User: The target is inosine/xanthosine triphosphatase.

Target sequence: MSKIIVASANPAKISAVASAFSQAFPEQSFTVEGISVASEVRDQPLCADETLLGARNRVKNARKLQADADFYVGLEAGIDGGFTFAWMVIENHKQRGEARSASLPLPPIALEKIQQGIELGDVMDDMFNQQNVKQKGGAIAMLTNHTLSRSSVYQQALILALIPFMNEQWFPCR

Starting minibinder: QNHLAFDKDEYFEMIRELYKDLGFAEEFDSEEEFEKFLNSFRIQLKHLKSEDEAEEFFEQLKKEASEDGFGDDSSSQ

Predicted complex (target, then binder):
């Protein structure tokens, strides 16, 4: 049974990782555990390079905290050029897979508030005049009128990050 | 300034209640799986040297548990 460490204490991210691995490797069994680690970047990264560094740092720091896992997964959301998205970083002992999620355009008023230091979740609560936007699937669900879900967007990006592990013959080790 | 006096078990219980209040206990298959998830925080608490560090750790967990970059899926509050 392979051990996966998710570099996040957020149960929704841990669940998305478990789902992505199960779909990509349906004949394997995994244990999935989350741990809280620092990203060593801003809480809300403001460009794609900073977001990727955050996800990579979470993997590095998770490995330092628990060195005995088969896989380490880092997820970091950020904002770049008026869009919000996440980087996914997955490593085993010899290989790294990385993928960027779909990007969501943010309304100009949301970007203005974010530049003032207000977090995206709080901006969404204010814009939709509801106290529980976070429970309704967040920005993805609300901005798409529930046409897309956060779970499916996370899972898609994680499966894409698994491509090098599903196709080892075409992805040389780093 | 109670550098050596903070109660690690008390902070662990605060963490359990945080995740319960956010609604995550219901997302696990059993109480045993939820407690298994929580158990990793005992290890991290052991590394902390002061109540100030414990408070910072707890505040980081509150933020991380209630936030993702797509507008968070945490419980209310």
């Amino acid at each position: 049974m392979s051990k996966i460490i998710v570099a996040s204490a957020n149960p929704a991210k841990i669940s998305a990782v478990a789902s992505a691995f199960s779909q990509a490797f349906p004949e394997q069994s995994f244990t999935v555990e989350g741990i809280s680690v620092a990203s060593e970047v801003r809480d809300q990264p403001l460009c794609a390079d900073e977001t990727l560094l955050g996800a990579r740092n979470r993997v590095k720091n998770a490995r330092k905290l628990q060195a005995d896992a088969d896989f380490y997964v880092g997820l970091e959301a950020g904002i770049d050029g008026g869009f919000t998205f996440a980087w996914m970083v997955i490593e085993n002992h010899k290989q790294r897979g990385e993928a960027r999620s779909a990007s969501l355009p943010l309304p100009p008023i949301a970007l203005e508030k974010i530049q003032q230091g207000i977090e995206l979740g709080d901006v969404m609560d204010d814009m939709f005049n509801q106290q529980n936007v976070k429970q309704k699937g967040g920005a993805i669900a609300m901005l798409t009128n529930h046409t897309l879900s956060r779970s499916s967007v996370y899972q898609q990006a994680l499966i894409l990050a698994l491509i090098p592990f599903m196709n080892e013959q075409w992805f040389p080790c780093r | 300034q109670n550098h050596l006096a903070f109660d690690k078990d008390e902070y662990f219980e605060m963490i359990r209640e945080l995740y319960k209040d956010l609604g995550f206990a219901e997302e696990f298959d059993s109480e045993e799986e939820f407690e298994k998830f929580l158990n990793s925080f005992r290890i991290q608490l052991k590394h902390l040297k002061s109540e100030d560090e414990a408070e910072e750790f707890f505040e980081q967990l509150k933020k991380e548990a209630s936030e993702d970059g797509f507008g968070d899926d945490s419980s209310s509050q």

All structures and outcomes here come from predictions, not from measurements.

Binder Asp72 only grazes target Gly138 and Arg150. Does changing aspartate 72 to glycine help or hurt?

Advisor: Neither, by prediction, so the starting design remains the current lead. Gly72 just brushes target Gly121, and the aspartate probably adds little in this setting.

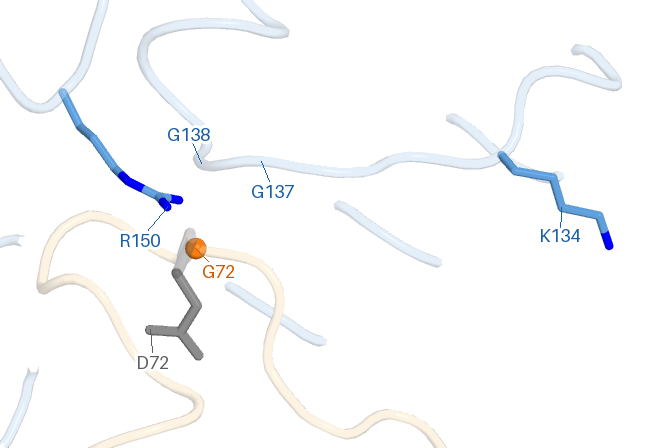
Aspartate 72 to glycine near target Gly138 and Arg150, with the old side chain gray, the new residue orange and target residues blue. These views use one predicted model apiece and draw its polar contacts as dashes; only those that persist from model to model count as bonds in the text.

User: Binder Gln44 lightly touches target Ile35 and Ser36. Suppose we change glutamine 44 to serine: what happens to binding?

Advisor: It is predicted to weaken, and the variant has no reliable placement. Serine may be too short to reach the target from this part of the second helix.

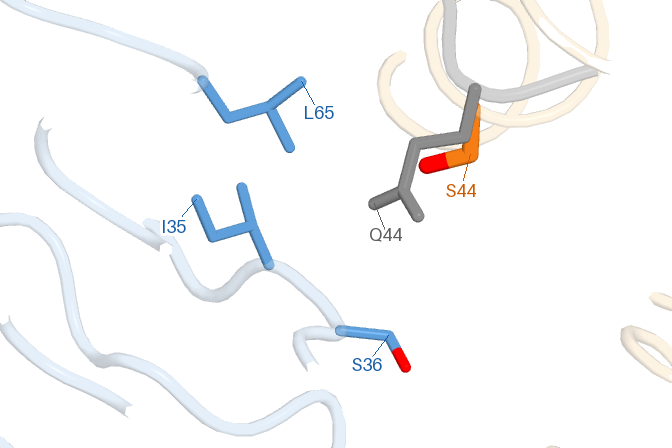
Glutamine 44 to serine, overlaid on the earlier pose, near target Ile35, Ser36 and Leu65.

User: Binder Tyr19, in the first helix, hydrogen-bonds to the backbone of target Ala9 and rests on Pro11. Should tyrosine 19 to glutamate go into affinity maturation?

Advisor: No; it seems to undermine predicted binding, and the pose is uncertain. Replacing a ring with a charge likely suits this small nonpolar patch poorly.

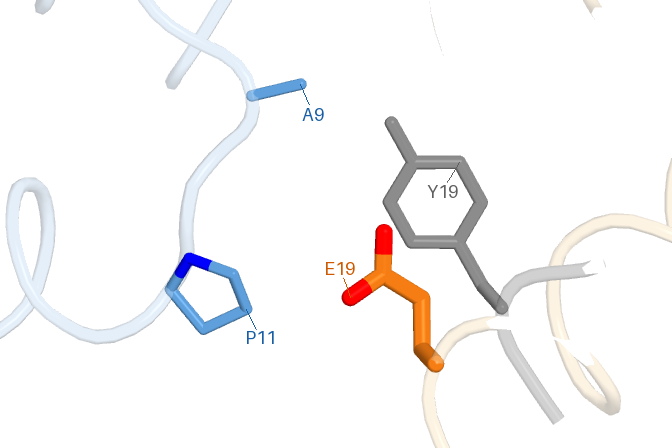
Tyrosine 19 to glutamate beside target Ala9 and Pro11.

User: Binder Ile43, in the second helix, makes no consistent target contact. Does isoleucine 43 to arginine help or hurt?

Advisor: It helps predicted binding and joins the current lead. Arg43 forms a salt bridge with target Glu33, so a long, positive side chain apparently puts an idle position to use.

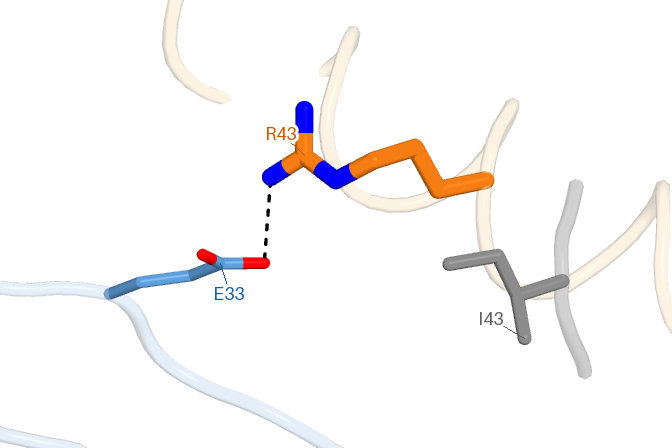
Isoleucine 43 to arginine beside target Glu33.

User: Binder Leu61, in the third helix, grazes target Ala9 and Ser36. What happens if we change leucine 61 to glutamine?

Advisor: Predicted binding weakens sharply, with no dependable pose. Such light contacts hardly explain that; leucine may also support the binder's own hydrophobic packing.

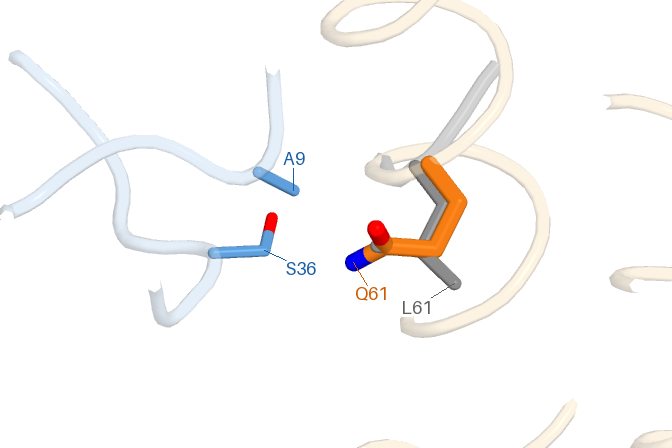
Leucine 61 to glutamine, overlaid on the earlier pose, near target Ala9 and Ser36.

User: Binder Gln60 hydrogen-bonds to the backbone of target Val37. Should glutamine 60 to serine go forward?

Advisor: No; modelled binding suffers badly, and the binder cannot be placed with confidence. Serine is polar too, but probably cannot span the gap to that backbone.

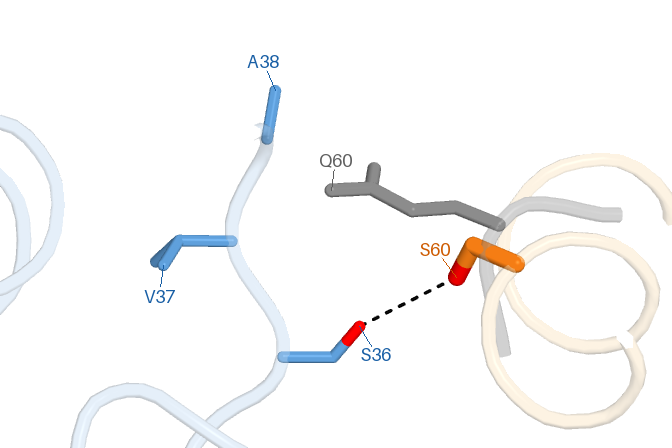
Glutamine 60 to serine beside target Ser36, Val37 and Ala38.

User: Binder Glu64 lies against target Ala9 and Ser36, hydrogen-bonds to Ser36 and the backbones of Ala9 and Val37, and forms a salt bridge with Arg58. Does glutamate 64 to proline help or hurt?

Advisor: It hurts greatly in the prediction, and no trustworthy pose emerges. Proline removes the carboxylate behind those bonds and likely distorts the third helix.

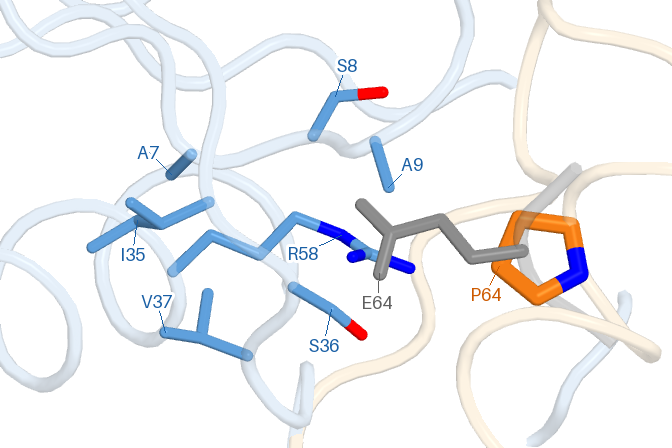
Glutamate 64 to proline, overlaid on the earlier pose, near target Ala9, Ser36 and Arg58.

User: Suppose we instead change glutamate 64 to aspartate, starting from those same contacts. What happens?

Advisor: Binding is expected to improve, making this the current lead. Asp64 loses the hydrogen bond to target Ala9 but keeps the other contacts, including the Arg58 salt bridge. Binder Gln60 gains packing against target Ala38, while binder Lys63 loses packing against target Asp43. The shorter acid may let the helix sit more comfortably.

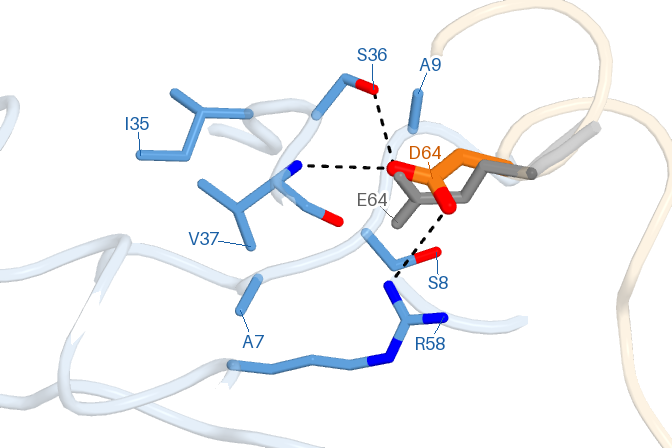
Glutamate 64 to aspartate among target Ala9, Ser36, Val37 and Arg58.

User: Binder Phe24 rests on target Pro11, binder Phe41 on target Ala9, and binder Asp73 lies near the like-charged target Asp125. Should phenylalanine 24 to alanine, phenylalanine 41 to tyrosine and aspartate 73 to phenylalanine go forward together?

Advisor: No; predicted binding falls. Ala24 still meets target Pro11, and Phe73 settles against target Met124, Asp125, Phe128 and Gln135, but Tyr41 only skims target Ala9 and Gly34. Looser packing there may outweigh the gains, though this step isolates no single change.

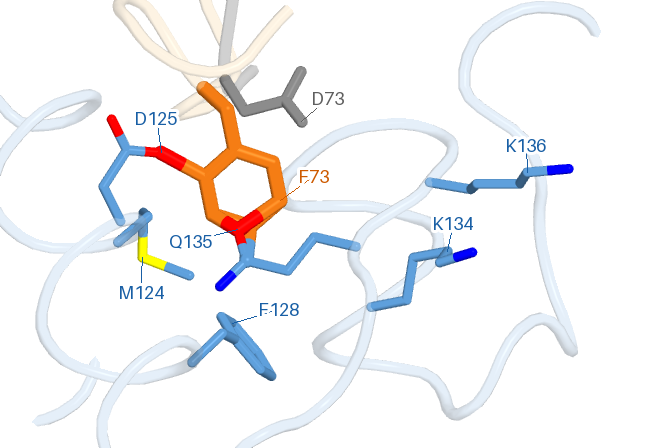
Aspartate 73 to phenylalanine near target Met124, Asp125, Phe128 and Gln135.

User: Binder Ser40 leans on target Glu33, binder Gly71 brushes the target around Gly121 and Gly138, and binder Asp73 still sits near target Asp125. Do serine 40 to proline, glycine 71 to phenylalanine and aspartate 73 to serine help or hurt?

Advisor: Together they help modelled binding, and all three enter the current lead. Pro40 stays against target Glu33, Phe71 nestles among target Asn10, Ala12, Lys13, Arg150 and Tyr154, and Ser73 makes only glancing contacts. New aromatic packing and less charge repulsion are both plausible reasons, but their contributions cannot be separated.

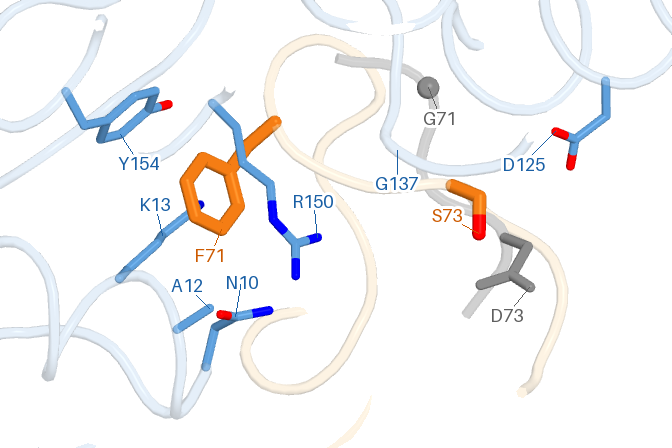
Glycine 71 to phenylalanine and aspartate 73 to serine, with the old binder overlaid on the new pose, near target Lys13, Asp125, Arg150 and Tyr154.

User: Binder Asp68, in a loop, now forms a salt bridge with target Lys13 and a hydrogen bond with Tyr154. What happens with aspartate 68 to leucine?

Advisor: Binding is predicted to weaken. Leu68 merely grazes target Arg150, the pose shifts, and binder Gly69 loses its backbone bond to target Ala139. The acid probably anchors this loop through polar bonds that leucine cannot make.

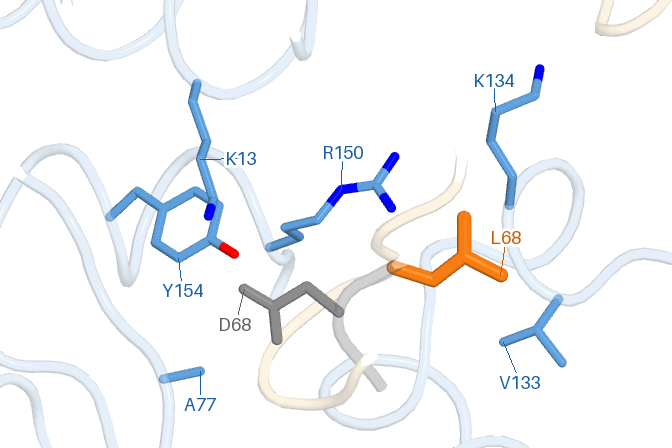
Aspartate 68 to leucine near target Lys13, Arg150 and Tyr154.

User: Binder Phe57, in the third helix, just reaches target Ser36. Should phenylalanine 57 to isoleucine go into affinity maturation?

Advisor: No; predicted binding drops steeply. Ile57 has no lasting target contact, and binder Phe41, Gln44 and Lys63 lose packing against target Ile35, Leu65 and Asp43, respectively. The ring may brace the second and third helices.

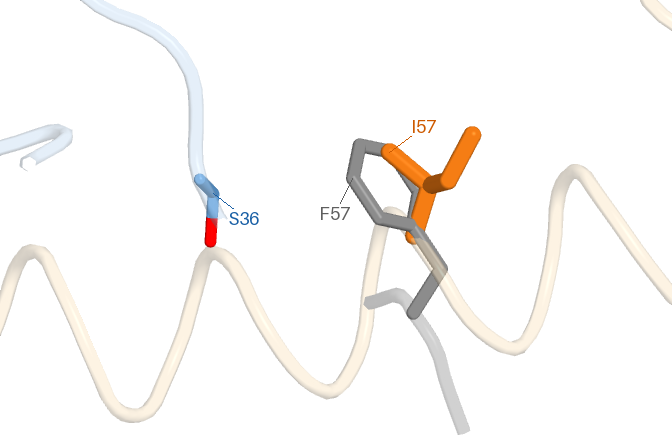
Phenylalanine 57 to isoleucine near target Ser36.

User: Binder Tyr19 still bonds to the backbone of target Ala9 and rests on Pro11. Does tyrosine 19 to histidine help or hurt?

Advisor: It helps in the prediction and joins the current lead. His19 keeps the Ala9 bond without the Pro11 packing, and binder Gln60 gains hydrogen bonds to target Ser36 and Ala38. Tyrosine and histidine both offer a ring that can donate a hydrogen bond, which may be what glutamate lacks; why histidine does better is less clear.

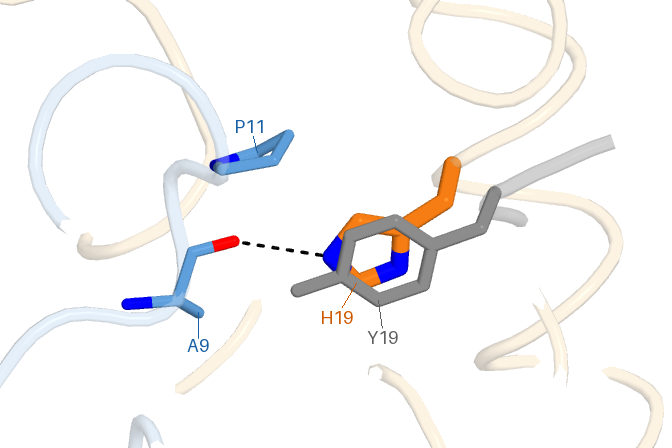
Tyrosine 19 to histidine beside target Ala9 and Pro11.

User: Binder Glu51, Ser66 and Ser76 have no stable target contacts. Suppose we change glutamate 51 to lysine, serine 66 to alanine and serine 76 to alanine?

Advisor: Binding is expected to weaken greatly, and the pose becomes unreliable. The contacts do not explain this, and no one change can be blamed.

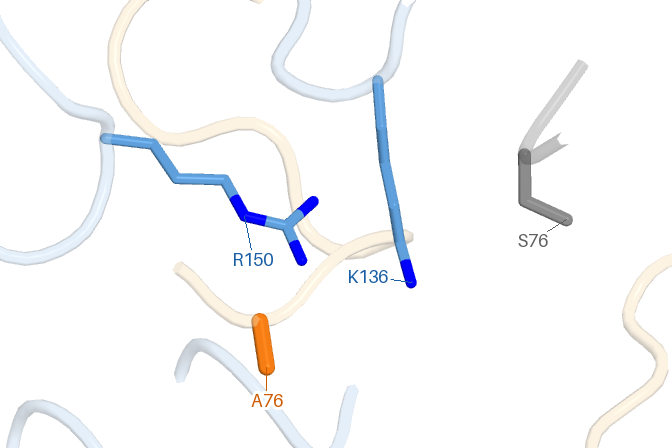
Serine 76 to alanine, overlaid on the earlier pose, with target Lys136 and Arg150.

User: Binder Phe41 now covers target Ala9, Gly34 and Ile35. Should phenylalanine 41 to glutamate go forward?

Advisor: No; it severely undermines modelled binding and leaves no convincing pose. It likely removes the ring's packing while pressing a charge against a largely nonpolar surface.

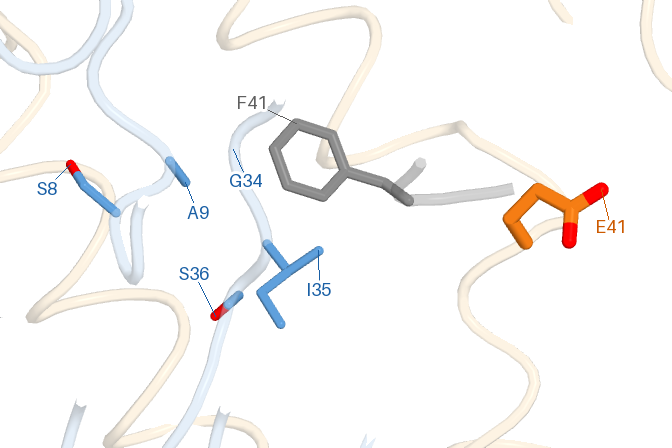
Phenylalanine 41 to glutamate, overlaid on the earlier pose, near target Ala9, Gly34 and Ile35.

User: Binder Phe57 and Leu61 now both press on target Ser36, and Leu61 also on target Ala9. Binder Ser74 hydrogen-bonds to target Asp125. Do phenylalanine 57 to arginine, leucine 61 to histidine and serine 74 to aspartate help or hurt?

Advisor: They hurt predicted binding. His61 keeps leucine's contacts, but Arg57 only skims the target, Asp74 loses the bonds to target Asp125, and binder His19 loses its bond to target Ala9. Disturbed helix packing or repulsion between the acids could contribute; this step cannot distinguish them.

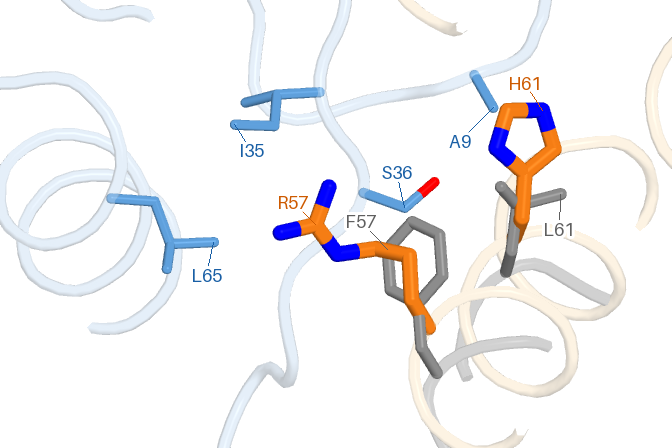
Leucine 61 to histidine and phenylalanine 57 to arginine near target Ala9, Ile35, Ser36 and Leu65.

User: Binder Phe41 lies on target Ala9, Gly34 and Ile35, binder Lys63 forms a salt bridge with target Asp43, and binder Ser76 has no regular partner. What happens with phenylalanine 41 to tyrosine, lysine 63 to glutamate and serine 76 to arginine?

Advisor: Predicted binding falls sharply, with no secure placement. Glu63 may repel target Asp43, and the hydroxyl of Tyr41 may fit poorly. Both steps containing Tyr41 lose ground, but neither tests it alone.

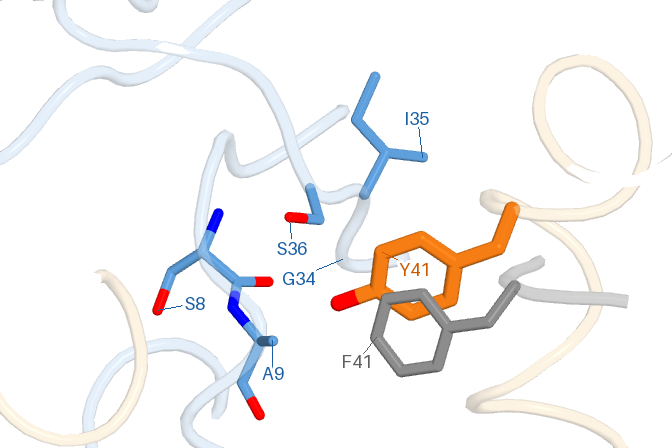
Phenylalanine 41 to tyrosine, overlaid on the earlier pose, near target Ala9, Gly34 and Ile35.

User: Binder Glu27 brushes target Pro11, Ala12 and Arg150, binder Phe28 rests on target Pro11, and binder Ser76 remains unengaged. Should glutamate 27 to leucine, phenylalanine 28 to aspartate and serine 76 to aspartate go forward?

Advisor: No; computed binding is much poorer. Leu27 grazes target Pro11, and neither aspartate holds a target contact. Losing aromatic cover over Pro11 is a plausible cause, though the other changes may share the blame.

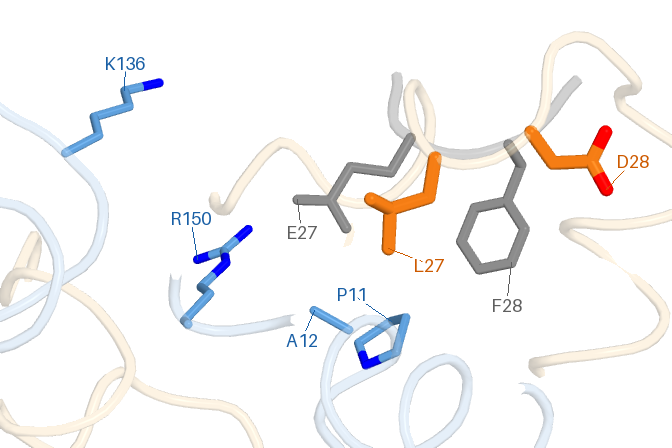
Glutamate 27 to leucine and phenylalanine 28 to aspartate near target Pro11, Ala12 and Arg150.

User: Which design comes out best, and what does this target want from a binder?

Advisor: The current lead is predicted to bind far better than the start. It carries tyrosine 19 to histidine, serine 40 to proline, isoleucine 43 to arginine, glutamate 64 to aspartate, glycine 71 to phenylalanine and aspartate 73 to serine.

Final sequence: QNHLAFDKDEYFEMIRELHKDLGFAEEFDSEEEFEKFLNPFRRQLKHLKSEDEAEEFFEQLKKDASEDGFFDSSSSQ

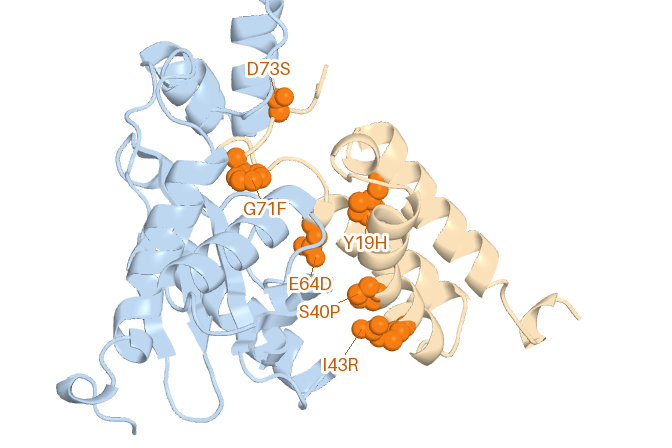
The final complex, with the target pale blue, the binder pale orange and side chains that differ from the start as orange spheres.

The predictions favor nonpolar cover around target Ala9, Pro11, Ile35 and Ser36, supplied by binder Phe24, Phe28, Phe37, Phe41, Phe57 and Leu61. In the binder's closing loop, Phe70, which no step varies, lies against target Phe85, Leu104 and Ile140, while Phe71, introduced alongside other changes, meets target Lys13, Arg150 and Tyr154.

They also favor matched charges: binder Arg43 with target Glu33, binder Lys63 with target Asp43, a short acid at binder position 64 with target Arg58, and binder Asp68 with target Lys13. The target's exposed backbone suits a hydrogen-bonding ring at binder position 19 and glutamine's reach at 44 and 60.

In the binder, the predictions argue against glutamate at 19 or 41, serine at 44 or 60, proline at 64 and leucine at 68. They also favor keeping Phe57 and Leu61, which appear to matter even when their target contacts look slight.